The surface of MOK protein kinase that this nanobody covers runs from an exposed β-strand, across a proline-bearing loop, to the flanks of the neighboring helices. It offers backbone groups for hydrogen bonding, nonpolar patches and several charged side chains.

The target sequence is: MKNYKAIGKIGEGTFSEVMKMQSLRDGNYYACKQMKQRFESIEQVNNLREIQALRRLNPHPNILMLHEVVFDRKSGSLALICELMDMNIYELIRGRRYPLSEKKIMHYMYQLCKSLDHIHRNGIFHRDVKPENILIKVVKNGLFNKCHQHN

The starting nanobody is: QVQLQESGGGLVQPGGSLRLSCAASGFTVSDYNMSWVRQAPGEGREWVSSIFTIGNPTYYDDSVKGRFTIARDNVKNTLYLLMDSLKSDDTAVYYCTTLVDGYGEVILRRVWGQGTQVTVSS

Predicted complex (target, then binder):
């Protein structure tokens, strides 16, 4: 990751670790999804369903925006550099004194349905819809959620 | 060299129209999904519209649907955004963007243009 400075770990899952990174080129902050699996070649990486899906699904308002994909041939390390989100929906719920209103729940479900519709129209079936994969960005006009592509 | 250059922005009155252009070099616009994204002062970047490769399907944010039209001209290798019925809320810098193949360790990378200012005011 020669063009990025690591800032701190922001998450970890079964298949990946997520780091907050700062680009040395533009000074902006990104989320770096570092895959735990190692890959033998660029050809193997390009044939991954997740990489093929990213090419077909981006950009869409309810799909996480990809900045770049980096593969280190020597270590076999694959990283996905994505827009930095504020939280996932699980973190939003955990911090609340009161449950989300019905209106807000319907809003998030509508946004999720839009992302799934886009995925289905492009021939991809998402099997793993769960709160950790629904990412939220705080914007001036409210909260906006995006679906993280997960295989 | 992959490059994107936007033009066609300006000052217009509410209800007016503009056509934005995004000239591409170093790749063929018909081979990649392409998008318009805008950024108002003090705000994050917000997606506006996309055109996809297979069948040329078009997608629009709800706030611009019915008013904006995305199109591309493969002869000129240029992406367009036709903006009608402009509102003050449309004031922003407009960027075109695409995800292209990279070099070396970079497999895919996002390319942005430098932007063109659209200002809607009376």

The structures described here are modeled, and every effect on binding is a prediction drawn from them, not a measurement.

At the outset, the nanobody's CDR3 loop pairs backbone to backbone with the target's strand at His67, Val69 and Phe71, while CDR1, CDR2 and part of the framework gather around MOK's Pro59. Each candidate is built on the best design so far, called the template, and is compared with it.

The first candidate has histidine in place of Tyr59 in CDR2 and tryptophan in place of Arg110 in CDR3. Predicted binding is stronger. The arginine lay against the target's Met65 and His67 and hydrogen-bonded to the Leu66 backbone. Tryptophan keeps these contacts and, although backbone pairing with His67 is lost, extends onto MOK's Asn58 and Pro59. Nanobody position 59 only grazes the target with either side chain. The broad indole plausibly covers the loop better, but the changes cannot be credited separately. Both enter the template.

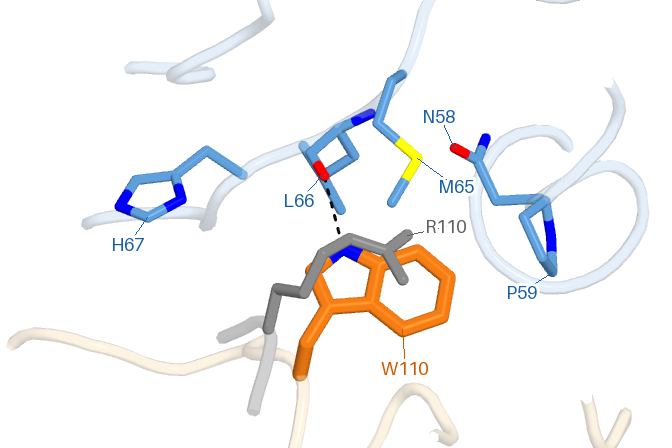
Tryptophan in place of Arg110, with the old side chain gray, the new one orange, and target residues Asn58, Pro59, Met65, Leu66 and His67 blue. Dashes in these pictures mark polar contacts in a single prediction; the text goes by what most predictions agree on, which may be fewer bonds.

With valine in place of Phe52 in CDR2, predicted affinity decreases sharply. The phenyl ring rested on the target's Leu57 and His118, whereas valine only brushes Asn122. A short, branched side chain apparently cannot span the distance to these helices, and the template is kept.

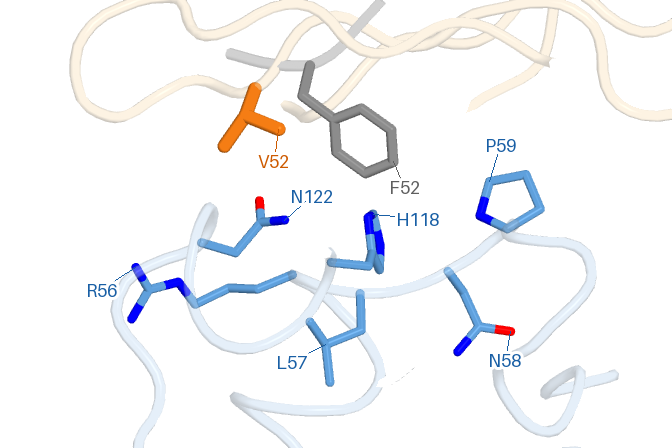
Valine in place of Phe52, shown with target residues Leu57, His118 and Asn122.

Combining threonine in place of Ser35 in CDR1 with valine in place of Phe52 is strongly disfavored by the calculation. Threonine sits against the target's Pro59 much as serine did, while valine again gives up the ring's helix contacts. Since valine alone is already costly, the result says little about threonine except that it offers no rescue.

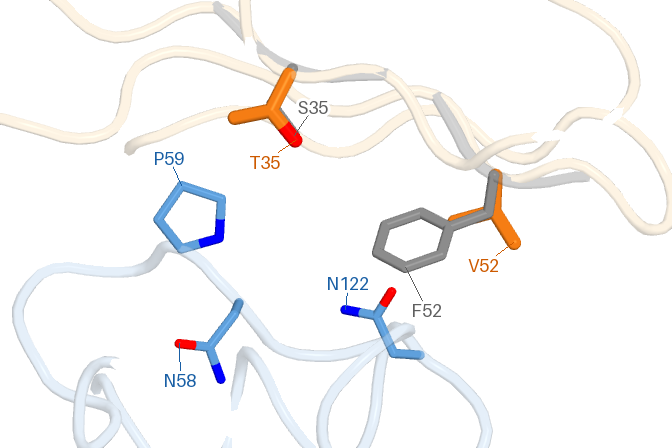
Valine in place of Phe52 and threonine in place of Ser35 near target residues Asn58, Pro59 and Asn122, with the template laid onto the new pose.

In CDR3, isoleucine in place of Val106 and glutamine in place of Arg109 are together predicted to impair binding. Valine fitted against the target's Glu68, but the larger isoleucine makes only glancing contact there. Nanobody position 109 stays at the margin of MOK's His67 and Glu68. Poorer packing could be responsible, as could the removal of a positive charge near the glutamate. Neither change is retained.

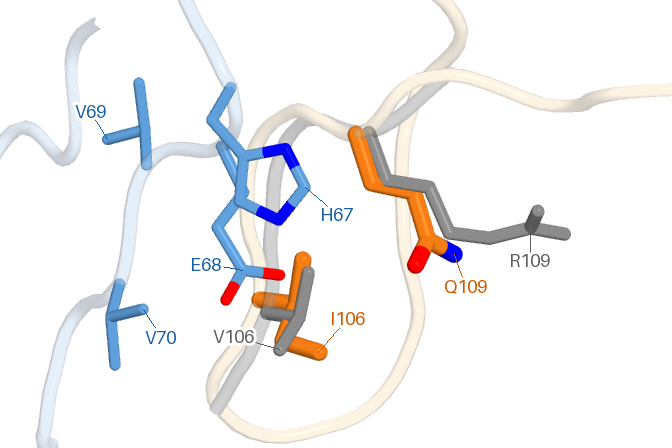
Isoleucine in place of Val106 and glutamine in place of Arg109, beside the target strand from His67 to Val70.

With valine in place of Ile54 and serine in place of His59, both in CDR2, predicted affinity increases. Isoleucine had no lasting contact with the target, whereas valine settles against MOK's Arg56. Serine, like the histidine before it, only skims the target's His118, and it also comes near His60. The new packing is a reasonable explanation, though a smaller residue at 59 may contribute. This candidate becomes the template.

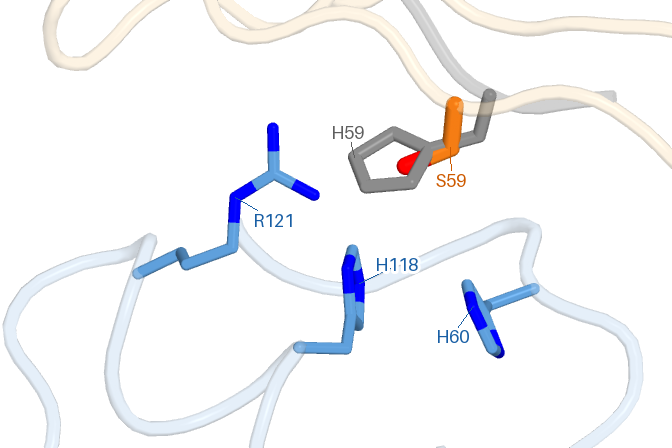
Serine in place of His59, with target residues His60, His118 and Arg121.

Tyrosine in place of Val106 and glutamine in place of Leu108 make predicted binding much weaker. In the template, these CDR3 residues lie along the target strand: valine meets Glu68, while leucine packs against Arg55 and Val69 and pairs with the latter's backbone. The candidate cannot be placed reliably on the target, so its contacts are unknown. Added bulk at 106 or polarity at 108 might disturb the pairing.

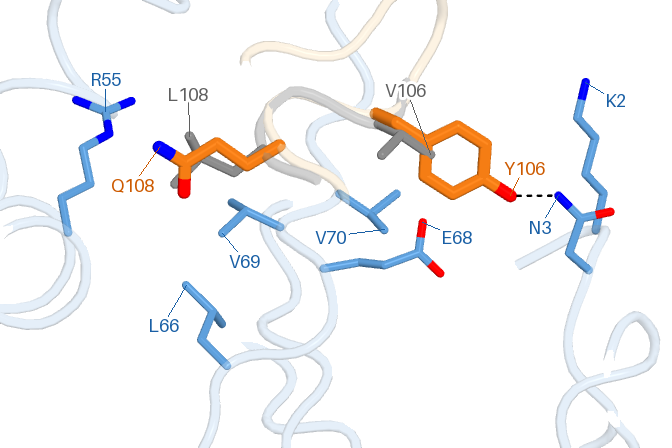
Glutamine in place of Leu108 and tyrosine in place of Val106, with target residues Arg55, Glu68 and Val69.

Aspartate in place of both Asn33 in CDR1 and Leu108 in CDR3 is predicted to be very harmful. The asparagine hydrogen-bonded to the target backbone at Arg55, Arg56 and Asn58. Aspartate lacks its amide donor, and at 108 it puts a charge where leucine made nonpolar contact. Either could be costly, but no dependable model of the complex emerges to show what happens.

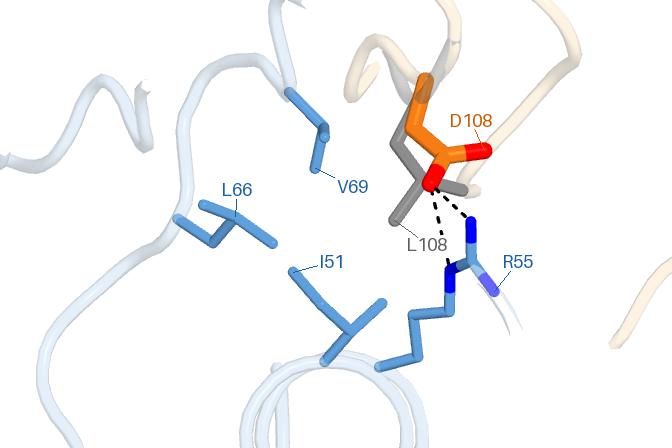
Aspartate in place of Leu108, among target residues Ile51, Arg55, Leu66 and Val69.

The next candidate carries proline in place of Val100 and arginine in place of Trp110, both in CDR3, and the calculation strongly disfavors it. Valine had no consistent target contact, while tryptophan covered MOK's Asn58, Pro59, Met65 and His67. The new binding arrangement is uncertain. Because arginine was compatible with the starting interface, proline's restriction of the backbone may be adding to the loss of the indole.

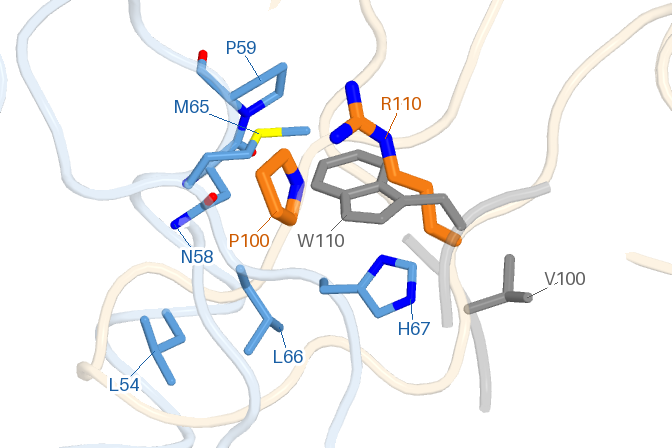
Arginine in place of Trp110 and proline in place of Val100, laid onto the template's pose near target residues Leu54, Pro59, Met65 and His67.

Predicted affinity decreases with tyrosine in place of Ser59 in CDR2 and arginine in place of Glu105 in CDR3. Locally, both look attractive. Tyrosine packs against the target's His60 and hydrogen-bonds to His118, residues that serine scarcely reached, and arginine turns a like-charge approach to MOK's Asp72 into a salt bridge. Elsewhere, however, the nanobody loses the salt bridge from its Asp62 to target Lys114, the packing of its Ser35 on target Pro59, and the hydrogen bond from its Gly104 to target Arg73. These losses may outweigh the gains, and the template stands.

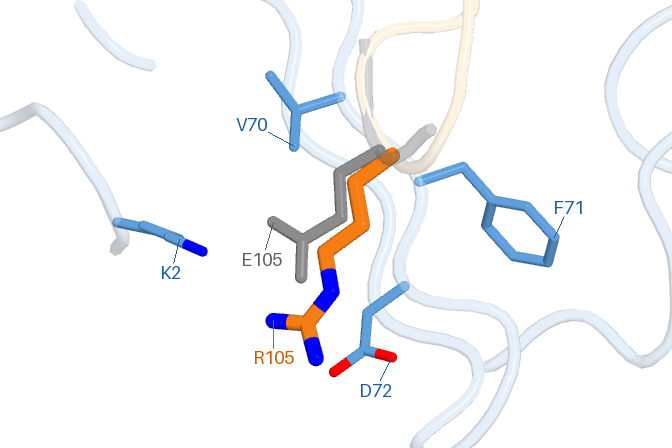
Arginine in place of Glu105, with target residues Lys2, Val70, Phe71 and Asp72.

Leucine in place of Ile107 and lysine in place of Leu108 are predicted to impair binding severely. Both CDR3 positions keep their backbone pairing with the target's Val69, and the new leucine still meets MOK's Ile42 and Phe71 while adding Val45. Lysine, however, gives up the packing on the target's Arg55, which also loses its salt bridge with nanobody Asp101. A positive charge beside that arginine is the likelier culprit, although it is not tested alone.

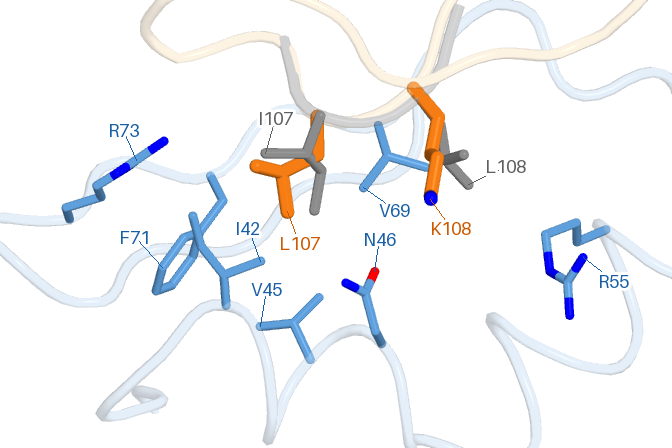
Leucine in place of Ile107 and lysine in place of Leu108, with target residues Ile42, Val45, Arg55, Val69 and Phe71.

Alanine in place of Ser50 in CDR2 is predicted to be harmless, leaving binding about the same. Either side chain makes only light contact with the target's Pro59, which suggests that the hydroxyl contributes little in this template. With no clear gain, serine stays.

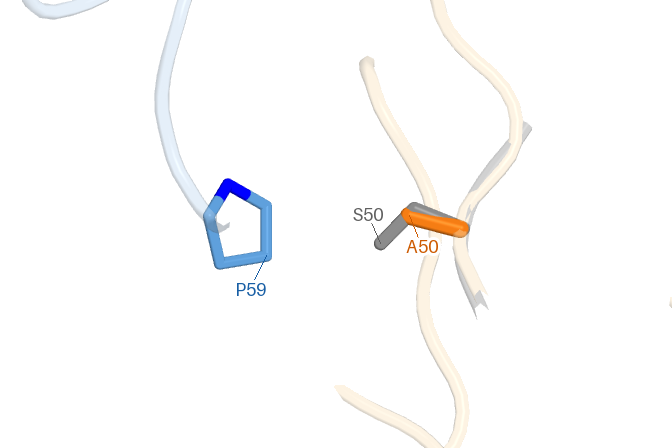
Alanine in place of Ser50, beside the target's Pro59.

With histidine in place of Ser50, predicted binding is far weaker. Where serine merely brushed MOK's Pro59, the imidazole reaches His118, but nanobody Asn33 loses its hydrogen bond to the target's Asn58 backbone. A ring at this position seems to crowd the interface and unsettle its neighbors.

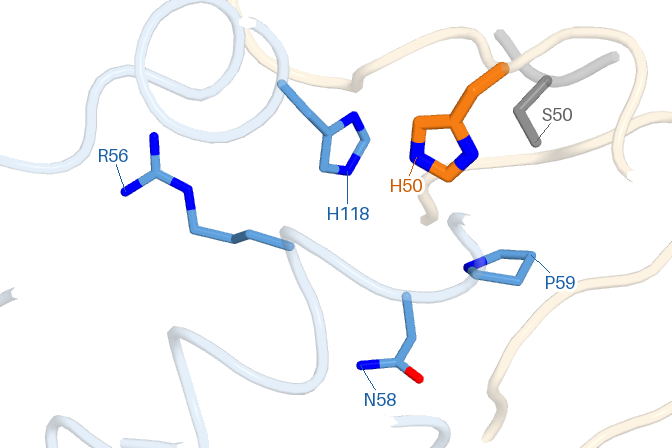
Histidine in place of Ser50, with target residues Arg56, Asn58, Pro59 and His118.

Tyrosine in place of Trp110 is disfavored by the calculation. The phenol still lies on the target's Pro59 and Met65, touches Leu66 and hydrogen-bonds to Asn58. Missing are the packing on MOK's His67 and the hydrogen bond to its Leu66 backbone. This isolated change suggests that the larger indole fits the site in a way that aromatic character alone does not reproduce.

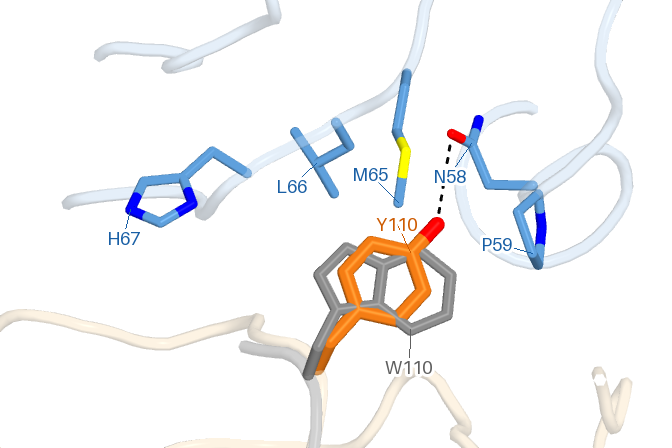
Tyrosine in place of Trp110, with target residues Asn58, Pro59, Met65, Leu66 and His67.

For leucine in place of Phe52 together with aspartate in place of Glu105, predicted affinity decreases greatly. Aspartate behaves like glutamate, pairing with the target's Phe71 backbone and remaining near the like-charged Asp72. Leucine loses the ring's contact with MOK's His118, and nanobody Asn33 lets go of the target backbone at Arg55 and Asn58. The resemblance to the valine candidates points toward position 52, without excluding a cost at 105.

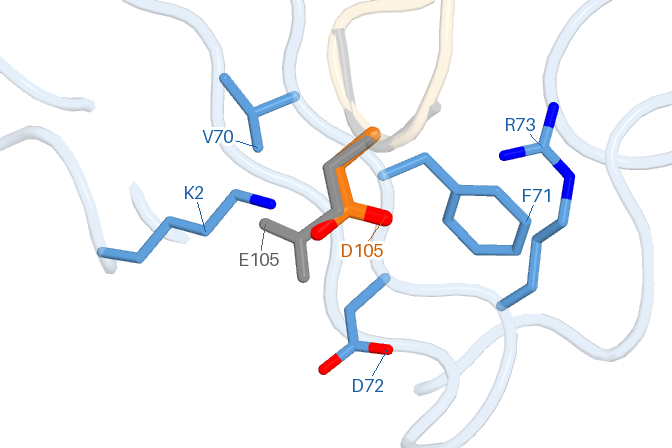
Aspartate in place of Glu105, near target residues Phe71, Asp72 and Arg73.

Leucine in place of Ile107 with arginine in place of Trp110 is predicted to be very harmful. Leucine trades contact with the target's Phe71 for Val45. Arginine restores backbone pairing with MOK's His67 but lacks the indole's reach to Asn58 and Pro59, and nanobody Gly104 loses its hydrogen bond to target Arg73. Both changes give up packing, so both may share the cost.

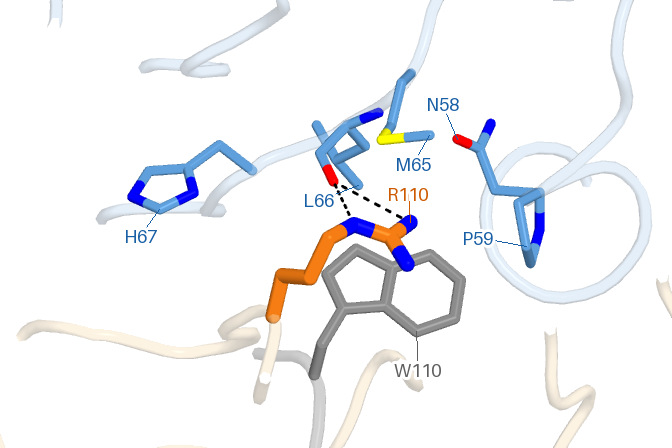
Arginine in place of Trp110, with target residues Asn58, Pro59, Met65 and His67.

When leucine in place of Ile107 is paired with isoleucine in place of Trp110, predicted binding is weaker. Leucine again leaves the target's Phe71, and of tryptophan's partners isoleucine keeps only His67. The nanobody shifts, gaining a salt bridge from its Arg45 to target Glu83 while its Asn33, Ser35 and Trp47 lose contacts along the proline-bearing loop. The new contacts apparently do not repay those losses, and the template is unchanged.

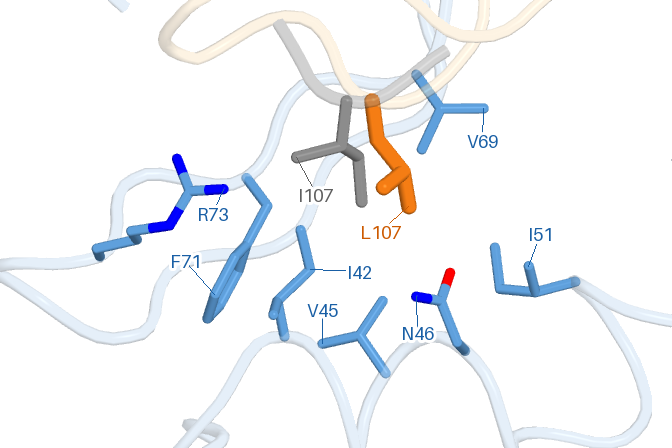
Leucine in place of Ile107, among target residues Ile42, Val45, Val69 and Phe71.

Tyrosine in place of Phe52 is predicted to improve binding. The ring stays against the target's His118 and now also meets Asn122, and the residue gains a hydrogen bond to the backbone of MOK's Pro59. Tyrosine appears to preserve the aromatic reach that valine and leucine lacked while adding a polar anchor to the loop. The change joins the template.

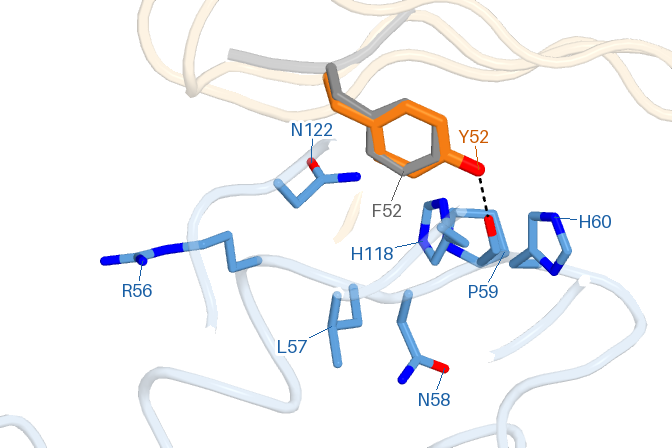
Tyrosine in place of Phe52, with target residues Pro59, His118 and Asn122.

With glycine in place of Ser50, predicted affinity decreases. Serine's light touch on the target's Pro59 disappears, and nanobody Tyr52 exchanges packing on MOK's Asn122 for Pro59. Other contacts are gained, so the contacts alone do not explain the result. As alanine was tolerated earlier, a small side chain may help fill space or steady the backbone. Serine is kept.

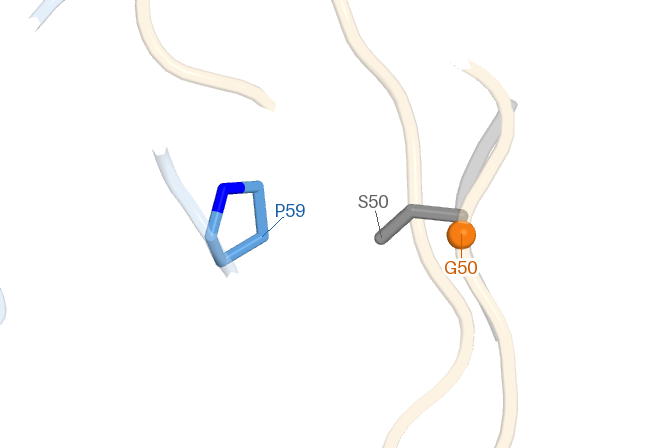
Glycine in place of Ser50, beside the target's Pro59.

The best design overall has tyrosine in place of Phe52, valine in place of Ile54, serine in place of Tyr59 and tryptophan in place of Arg110. Its predicted binding is far stronger than that of the starting nanobody, and its interface is modeled with confidence.

Its sequence is: QVQLQESGGGLVQPGGSLRLSCAASGFTVSDYNMSWVRQAPGEGREWVSSIYTVGNPTSYDDSVKGRFTIARDNVKNTLYLLMDSLKSDDTAVYYCTTLVDGYGEVILRWVWGQGTQVTVSS

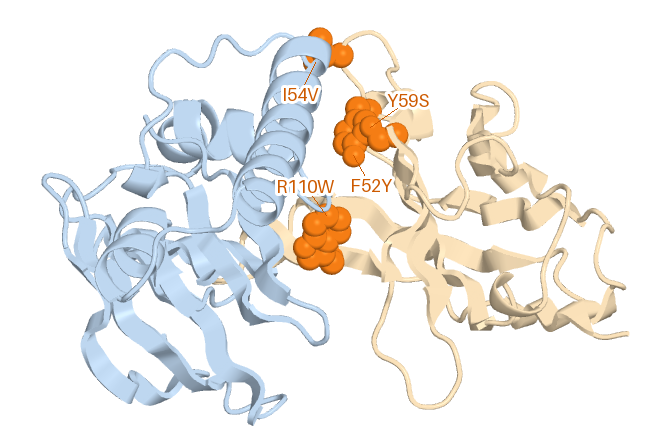
The final complex, with the target pale blue, the nanobody pale orange, and side chains that differ from the start as orange spheres.

The predictions favor a binder that pairs with MOK's exposed strand and covers the adjoining loop with aromatic rings. Along the strand, the nanobody's Val106, Ile107 and Leu108 supply nonpolar packing, with Asp101 nearby to meet the target's Arg55. Tryptophan is preferred at binder position 110, where it spans MOK's Asn58, Pro59, Met65 and His67. Tyrosine is preferred at 52, where it links the target's His118 to the Pro59 backbone. Around these, the favored design keeps a hydrogen-bond donor at 33, a small residue such as serine at 50, and Asp62 opposite target Lys114. Its Val54 and Ser59 are supported only as a pair.

The calculations most directly disfavor a short aliphatic side chain at 52, histidine or glycine at 50, and tyrosine at 110. Every candidate with a polar or charged residue at 108 also has much weaker predicted binding, though each carries a second change. A new salt bridge or hydrogen bond is not enough to raise predicted affinity when established contacts elsewhere are given up for it.